Side-chain replacements in a minibinder against a Methanofollis chagasin-domain protein

The target is the proteinase inhibitor I42 chagasin domain-containing protein from Methanofollis.

Target sequence: MKAWICLFLMAAAITAGCTGAPESVTVGVEENGTEVAVALGGQVTIRLPEDPSTGDEWQTDLSDGLVVVDERRTPGWREWTVEAFEPGTHRFSAYLTGRFDPPSSAEEWYTISLRFVG

Starting binder sequence: SEEELIELEKAMKRLYFEAIAVLRAAFFALRASPKATPEMRERYKAIAREFLSKSKRTFNAGRRKDRSVSLGDYREFVDNIIRRARELVAEL

In silico complex, binder last:
Amino acid sequence: MKAWICLFLMAAAITAGCTGAPESVTVGVEENGTEVAVALGGQVTIRLPEDPSTGDEWQTDLSDGLVVVDERRTPGWREWTVEAFEPGTHRFSAYLTGRFDPPSSAEEWYTISLRFVG
Amino acid sequence: SEEELIELEKAMKRLYFEAIAVLRAAFFALRASPKATPEMRERYKAIAREFLSKSKRTFNAGRRKDRSVSLGDYREFVDNIIRRARELVAEL
Repeated sequence: MKAWICLFLMAAAITAGCTGAPESVTVGVEENGTEVAVALGGQVTIRLPEDPSTGDEWQTDLSDGLVVVDERRTPGWREWTVEAFEPGTHRFSAYLTGRFDPPSSAEEWYTISLRFVG
Repeated sequence: SEEELIELEKAMKRLYFEAIAVLRAAFFALRASPKATPEMRERYKAIAREFLSKSKRTFNAGRRKDRSVSLGDYREFVDNIIRRARELVAEL
């Protein structure tokens, strides 16, 4: 309940500014294959499960306008924080393979469209 | 060796993030400044697109075990991107 109320207040503040989109969003496996909106100049954090004991890691394939501004590994998870330097829809894709394996060998993929509004 | 490739990637990531810090600062400076012209914004976009496109190709080549990938060449490229971004902001 408190988190939901905070999200509504954040959305109201954003719509009072230059855009109707949040300044920050965190996405994960639930958003696979979807599109989410974020304010231009804002950040998206993509958080995906990753178990290094399997020998597999997420390899990213980003559209040219999408920028990784931070990358973190925590136990069981891989995170990227991304921004865009231009408005529009940008794509974050990743595939789960061995570090040097080709993308054709991957059995798990992630893709999300990120619409940067401003 | 795979160890050498892993260390190369780490070193290239450090350079990448050095450039990103400068490109981020330039983005916000141009966005906030009433003196930024459409021509300056287009110059910024060209610099940023060049950086991201070449960085993507370079990291992909390294992951495909392409031994022609050179840390020194990437450092020179990143230094050039940083210089150009700073020069653009200095015109404000």

All structures and binding outcomes described here are computed predictions, and none has been measured.

Does p.Leu52Phe, in the binder's second helix, do anything to predicted binding? Yes, it weakens it greatly compared with the starting design, which remains the current lead. Leu52 rests against the target's Asp64, Gly65 and Val67, where a loop runs into a strand. Phe52 keeps Val67 but trades the loop residues for target Phe85, and binder Tyr16 loses its packing against target Val68. The larger, rigid ring probably cannot settle where leucine does.

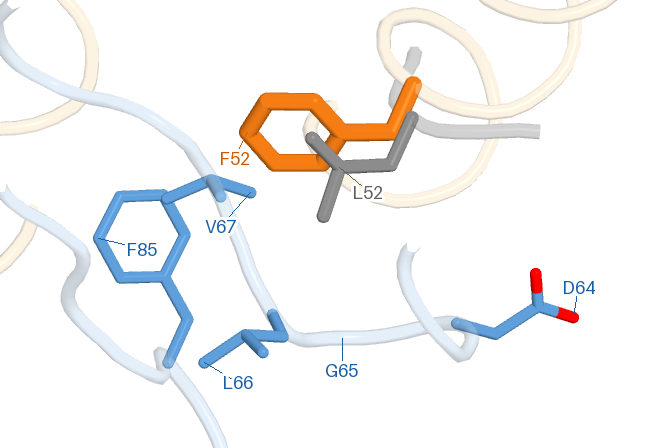
Binder p.Leu52Phe is shown with the old side chain in gray, the new one in orange, and target Asp64, Gly65, Leu66, Val67 and Phe85 in blue. The close-ups each come from a single predicted structure, whose polar contacts are dashed; the discussion ignores those that don't recur across predictions.

Should we worry that p.Glu9Met might wreck binding? No, predicted binding stays about the same, and the current lead is kept. Glu9, in the binder's first helix, forms a salt bridge with target Arg99. Uncharged methionine gives that up and only grazes target Phe100. The charge pair apparently adds little, as often happens where water competes for both partners.

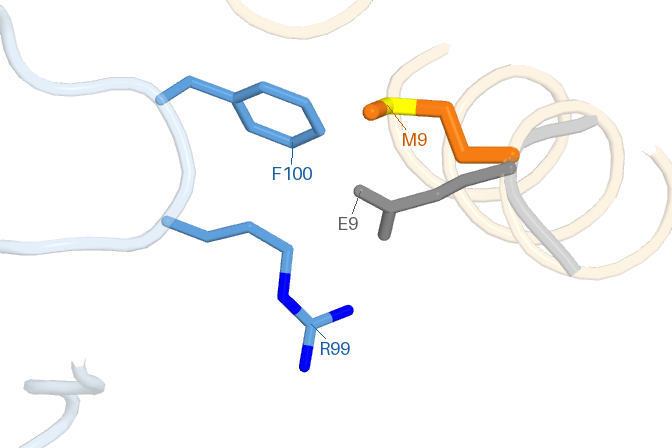
Binder p.Glu9Met is shown with target Arg99 and Phe100.

Might p.Tyr16Arg make this a weaker binder? Yes, a far weaker one in the prediction, so the replacement is dropped. Tyr16, in the first helix, lies against target Val68 and hydrogen-bonds to its backbone. The arginine mutant cannot be placed reliably on the target, so its contacts are unknown. A flexible, charged chain is plausibly a poor substitute for a ring that holds a hydroxyl against the strand.

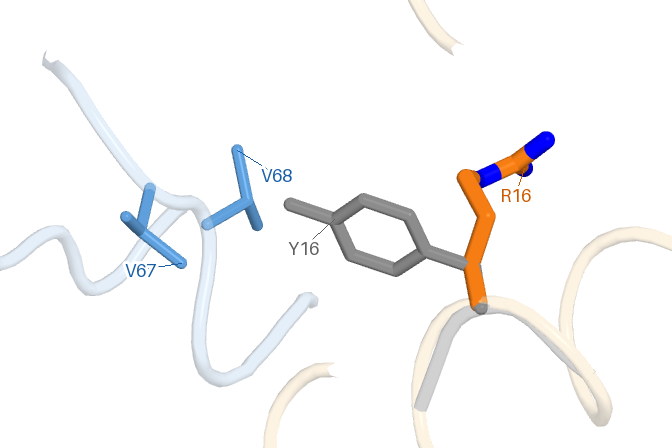
Binder p.Tyr16Arg is shown near target Val67 and Val68, with the mutant overlaid on the earlier design's pose.

Does p.Arg24Met leave binding better or worse than in the current lead? Worse, by prediction, and arginine stays. From the first helix, Arg24 touches target Val69, Glu83 and Phe85 and forms a salt bridge with Glu83. Met24 still meets Glu83 and Phe85 but has no charge to offer. Binder Leu52 also shifts from target Asp64 and Gly65 toward Phe85, and binder Lys56 loses its salt bridge to Asp64. The pairing with Glu83 may therefore help seat the wider interface.

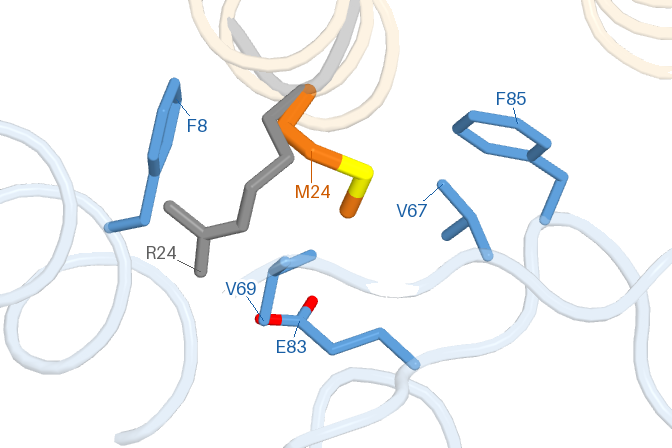
Binder p.Arg24Met is shown with target Val67, Val69, Glu83 and Phe85, with the old binder overlaid on the new pose.

Is p.Tyr16Phe likely to harm binding? Yes, the predicted harm is large, and the current lead keeps its tyrosine. This replacement removes only the hydroxyl, and with it the hydrogen bond to the backbone of target Val68. The ring now meets target Val67 instead, while binder Phe17 loses touch with target Asp70 and binder Lys56 loses its salt bridge to target Asp64. Taken with the arginine mutant, this suggests that the position needs ring and hydroxyl together.

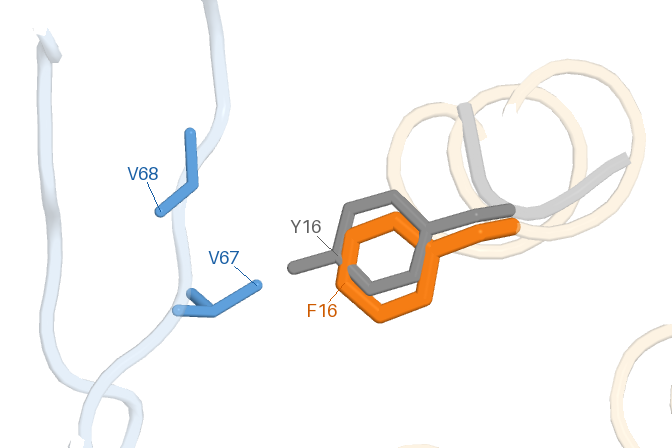
Binder p.Tyr16Phe is shown beside target Val67 and Val68.

Does the p.Phe27Tyr mutant retain less predicted affinity than the current lead? Yes, it retains less and is set aside. Phe27, late in the first helix, nestles against the target loop residues Leu40, Gly41 and Phe85, whereas Tyr27 reaches only Phe85. Binder Ile20, Phe28 and Leu52 lose contact with target Val67, Gly41 and Asp64, respectively, and binder Lys13 comes near the like-charged target Arg73. The added hydroxyl seems to fit poorly in this largely nonpolar spot.

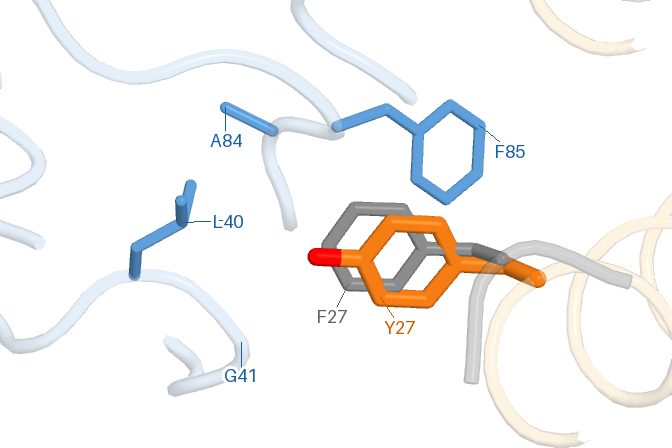
Binder p.Phe27Tyr is shown with target Leu40, Gly41, Ala84 and Phe85.

Does p.Ile20Leu affect binding at all? Yes, it sharply weakens modelled binding and is not carried forward. Ile20, midway along the first helix, sits against Val67 and Val69 on a target strand. The leucine mutant yields no trustworthy bound arrangement, so contacts cannot explain the result. Because the two side chains are isomers with similar hydrophobicity, shape is the likely issue: leucine branches one carbon farther from the backbone.

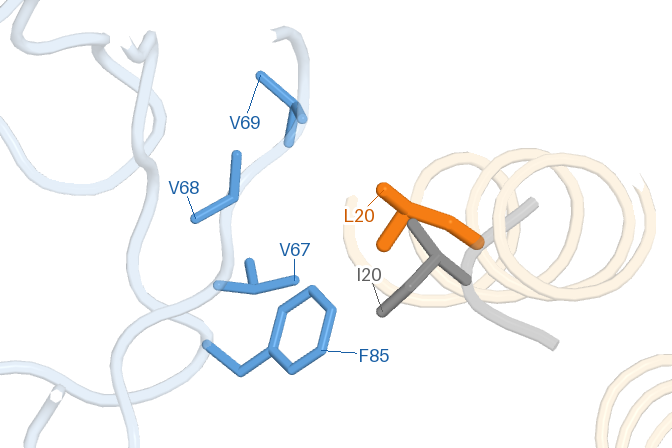
Binder p.Ile20Leu is shown with target Val67, Val68, Val69 and Phe85.

Is there reason to fear that p.Lys45Arg spoils binding? No, it seems to leave predicted binding alone, and the current lead is unchanged. At this second-helix position, lysine and arginine both lean against Glu86 in a target loop. Both are long and positively charged, so they presumably suit this acidic neighbor about equally.

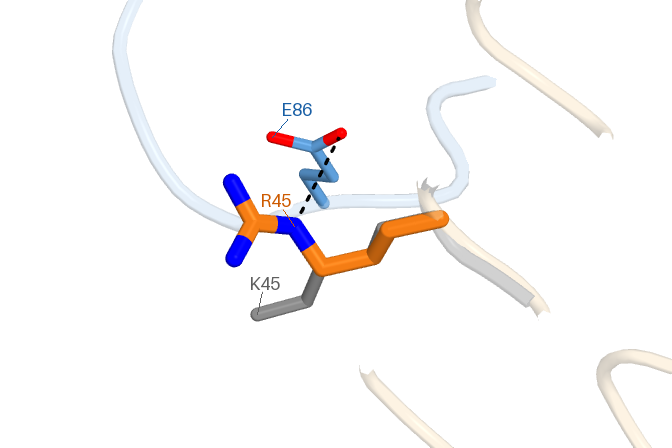
Binder p.Lys45Arg is shown next to target Glu86.

Would p.Gly62Val make the design a weaker binder? Not weaker; it is predicted to be stronger, in fact, and this mutant becomes the current lead. Gly62, near the end of the second helix, has no consistent contact with the target, and Val62 only brushes target Phe100. Next door, binder Arg63 gains a hydrogen bond to target Tyr95. The benefit may be indirect, with the removal of a flexible glycine steadying this end of the helix and positioning Arg63.

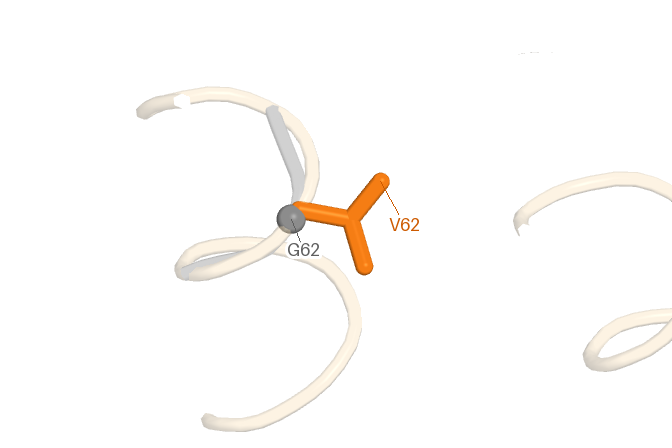
Binder p.Gly62Val is shown with no target residue near enough to be drawn.

Is binding better or worse with p.Ile20Val added to the current lead? It is predicted to be far better, and the mutant, carrying both Val20 and Val62, takes over as the current lead. Val20 touches target Val67 and Val69 just as isoleucine does, so the contact partners alone do not explain the gain. Valine keeps isoleucine's branch near the backbone but is one carbon smaller. A tight space that favors a compact side chain would account for both this result and the leucine one.

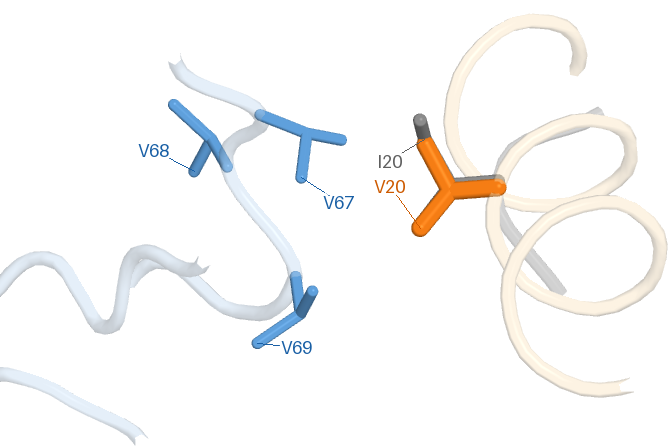
Binder p.Ile20Val is shown with target Val67, Val68 and Val69.

Is p.Arg24Tyr likely to be harmful? Yes, it is expected to damage binding severely, and it is not kept. In the current lead, Arg24 lies along target Glu83 and Phe85 and pairs its charge with Glu83. Tyr24 still touches Glu83 but loses the salt bridge and the Phe85 contact, and binder Phe27 parts from target Leu40. As with methionine, the missing charge is a likely cause, and the stiff ring may add a problem of fit.

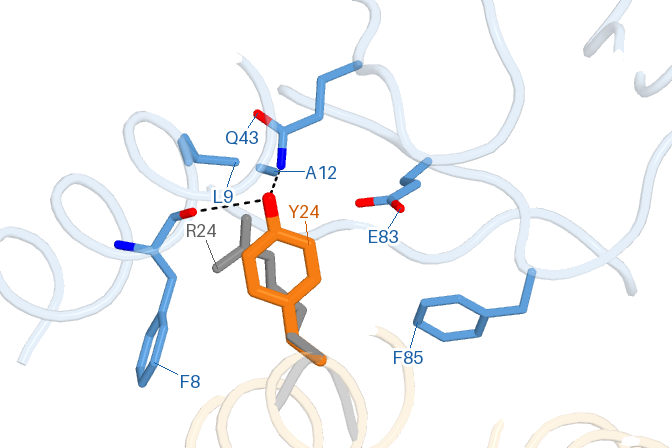
Binder p.Arg24Tyr is shown with target residues including Gln43, Glu83 and Phe85, with the old binder overlaid on the new pose.

Does the p.Glu2Asp mutant hold less affinity than the current lead? No, its computed affinity is about the same, and Glu2 stays. At the start of the binder's first helix, either acidic residue touches Phe100 in a target loop. Shortening the side chain preserves that contact, which suggests that exact reach matters little here.

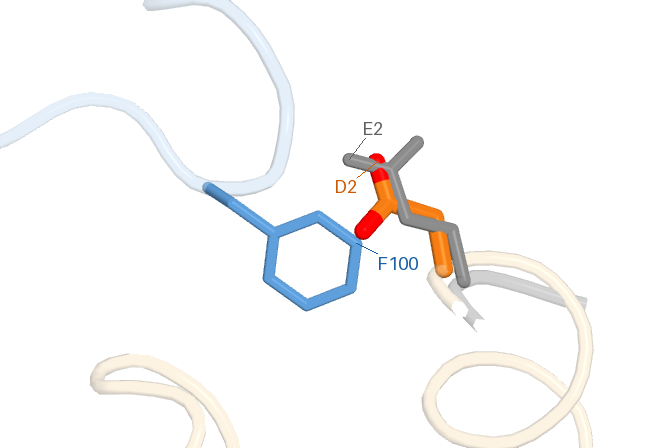
Binder p.Glu2Asp is shown beside target Phe100.

Does p.Arg24His make any difference to binding? Yes, it weakens predicted binding, so the current lead stands. His24 hydrogen-bonds to target Glu83, but arginine's salt bridge and its packing against Glu83 and Phe85 are gone. A contact gained between binder Ala48 and target Phe85 does not make up the difference. Histidine is shorter and usually neutral, so it joins methionine and tyrosine in pointing to a need for a long, positive side chain.

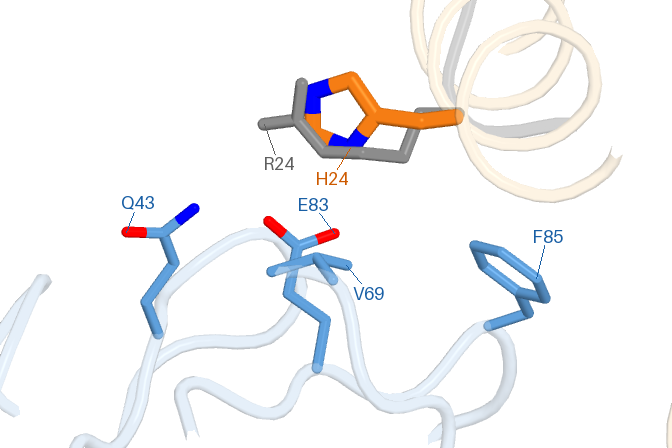
Binder p.Arg24His is shown with target Gln43, Val69, Glu83 and Phe85.

Should we be concerned about p.Phe27Leu? Yes, binding is predicted to worsen, and phenylalanine is retained. Leu27 keeps contact with target Phe85 but no longer reaches Leu40 or Gly41. Binder Phe28 also loses target Gly41, while around target Phe85, binder Leu23 drops away and binder Ala48 and Leu52 move in. Hydrophobicity alone appears insufficient, and the broad phenyl ring probably spans these target loops better.

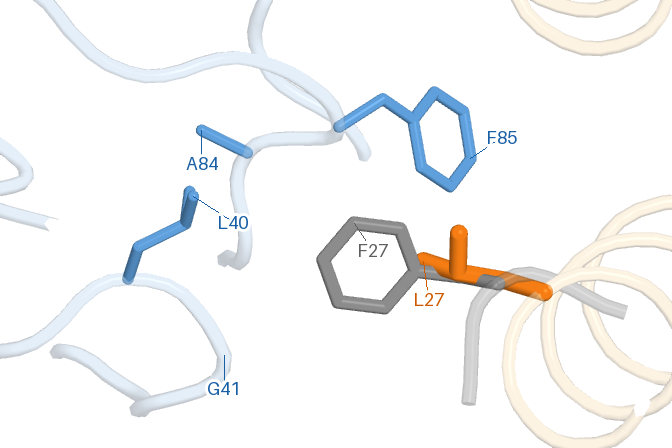
Binder p.Phe27Leu is shown with target Leu40, Gly41, Ala84 and Phe85.

Could p.Glu2Ile make this a weaker binder? Not weaker, just about equivalent in the prediction, so the current lead is kept. Ile2 rests against target Phe100 as glutamate does. A nonpolar side chain might seem the more natural partner for an aromatic ring, but the similar results with glutamate, aspartate and isoleucine imply that little depends on this contact's chemistry.

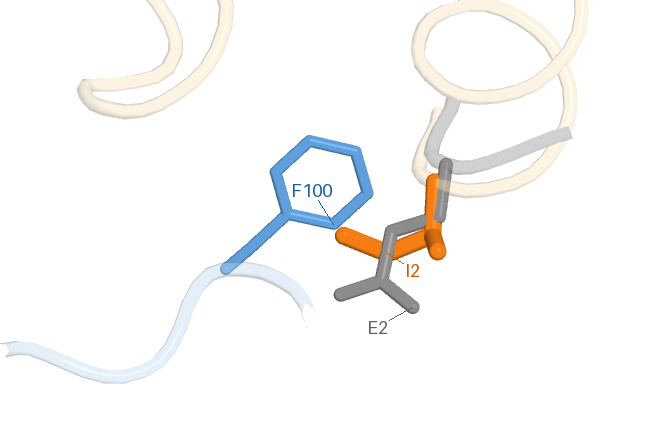
Binder p.Glu2Ile is shown beside target Phe100.

With Val20 and Val62 now in place, does p.Phe27Tyr leave binding better or worse than in the current lead? Worse again, as modelled, and Phe27 stays. Tyr27 once more keeps target Phe85 while losing Leu40 and Gly41, this time with no contact changes elsewhere. Both tyrosine mutants and the leucine mutant share that loss, which makes it the likeliest reason for their outcomes.

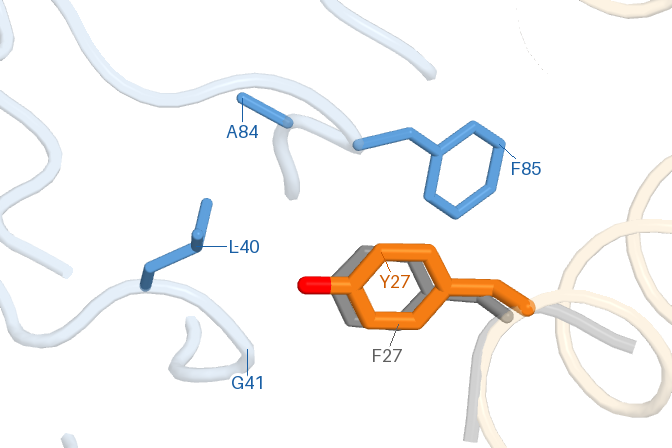
Binder p.Phe27Tyr is shown among target Leu40, Gly41, Ala84 and Phe85.

Is p.Ile6Ala likely to hurt binding? No, it is predicted to be roughly neutral, and the current lead keeps isoleucine. From the first helix, Ile6 touches target Arg99 and Phe100, while the much smaller Ala6 reaches only Phe100. As at binder position 9, giving up an interaction with target Arg99 seems to cost little.

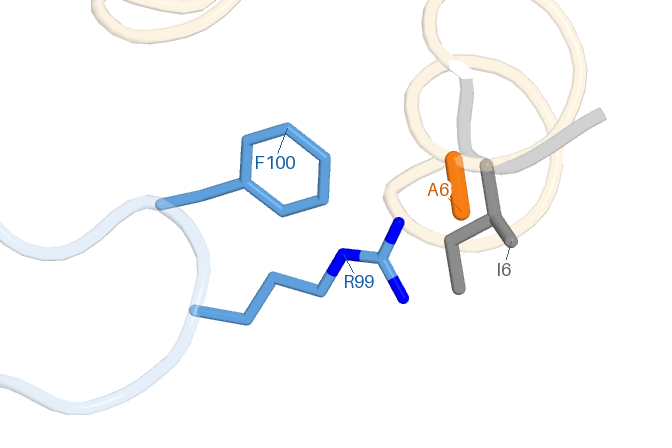
Binder p.Ile6Ala is shown with target Arg99 and Phe100.

The best design overall carries p.Ile20Val and p.Gly62Val. It is predicted to bind far better than the starting design, and its interface is modelled with confidence.

Final binder sequence: SEEELIELEKAMKRLYFEAVAVLRAAFFALRASPKATPEMRERYKAIAREFLSKSKRTFNAVRRKDRSVSLGDYREFVDNIIRRARELVAEL

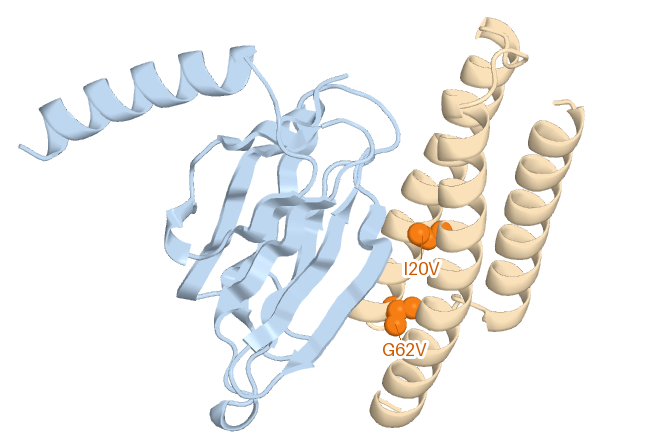
The whole final complex is shown with the target in pale blue, the binder in pale orange, and the side chains from p.Ile20Val and p.Gly62Val as orange spheres.

The predictions favor a binder whose first helix fits closely against the target strand from Val67 to Val69 and the patch around target Phe85. Binder position 16 does best with tyrosine, whose hydroxyl can reach the backbone of target Val68, and position 20 with compact valine against target Val67 and Val69. Position 24 favors arginine, paired with target Glu83, and position 27 favors phenylalanine, spanning target Leu40, Gly41 and Phe85. On the binder's second helix, leucine is preferred to phenylalanine at 52, and valine to glycine at 62.

The predictions argue against phenylalanine or arginine at binder position 16, isoleucine and especially leucine at 20, neutral side chains at 24, and tyrosine or leucine at 27. Binder positions 2, 6 and 9, facing target Arg99 and Phe100, tolerate the replacements tried, as does position 45 with its positive charge preserved, but none of those replacements offers a predicted gain.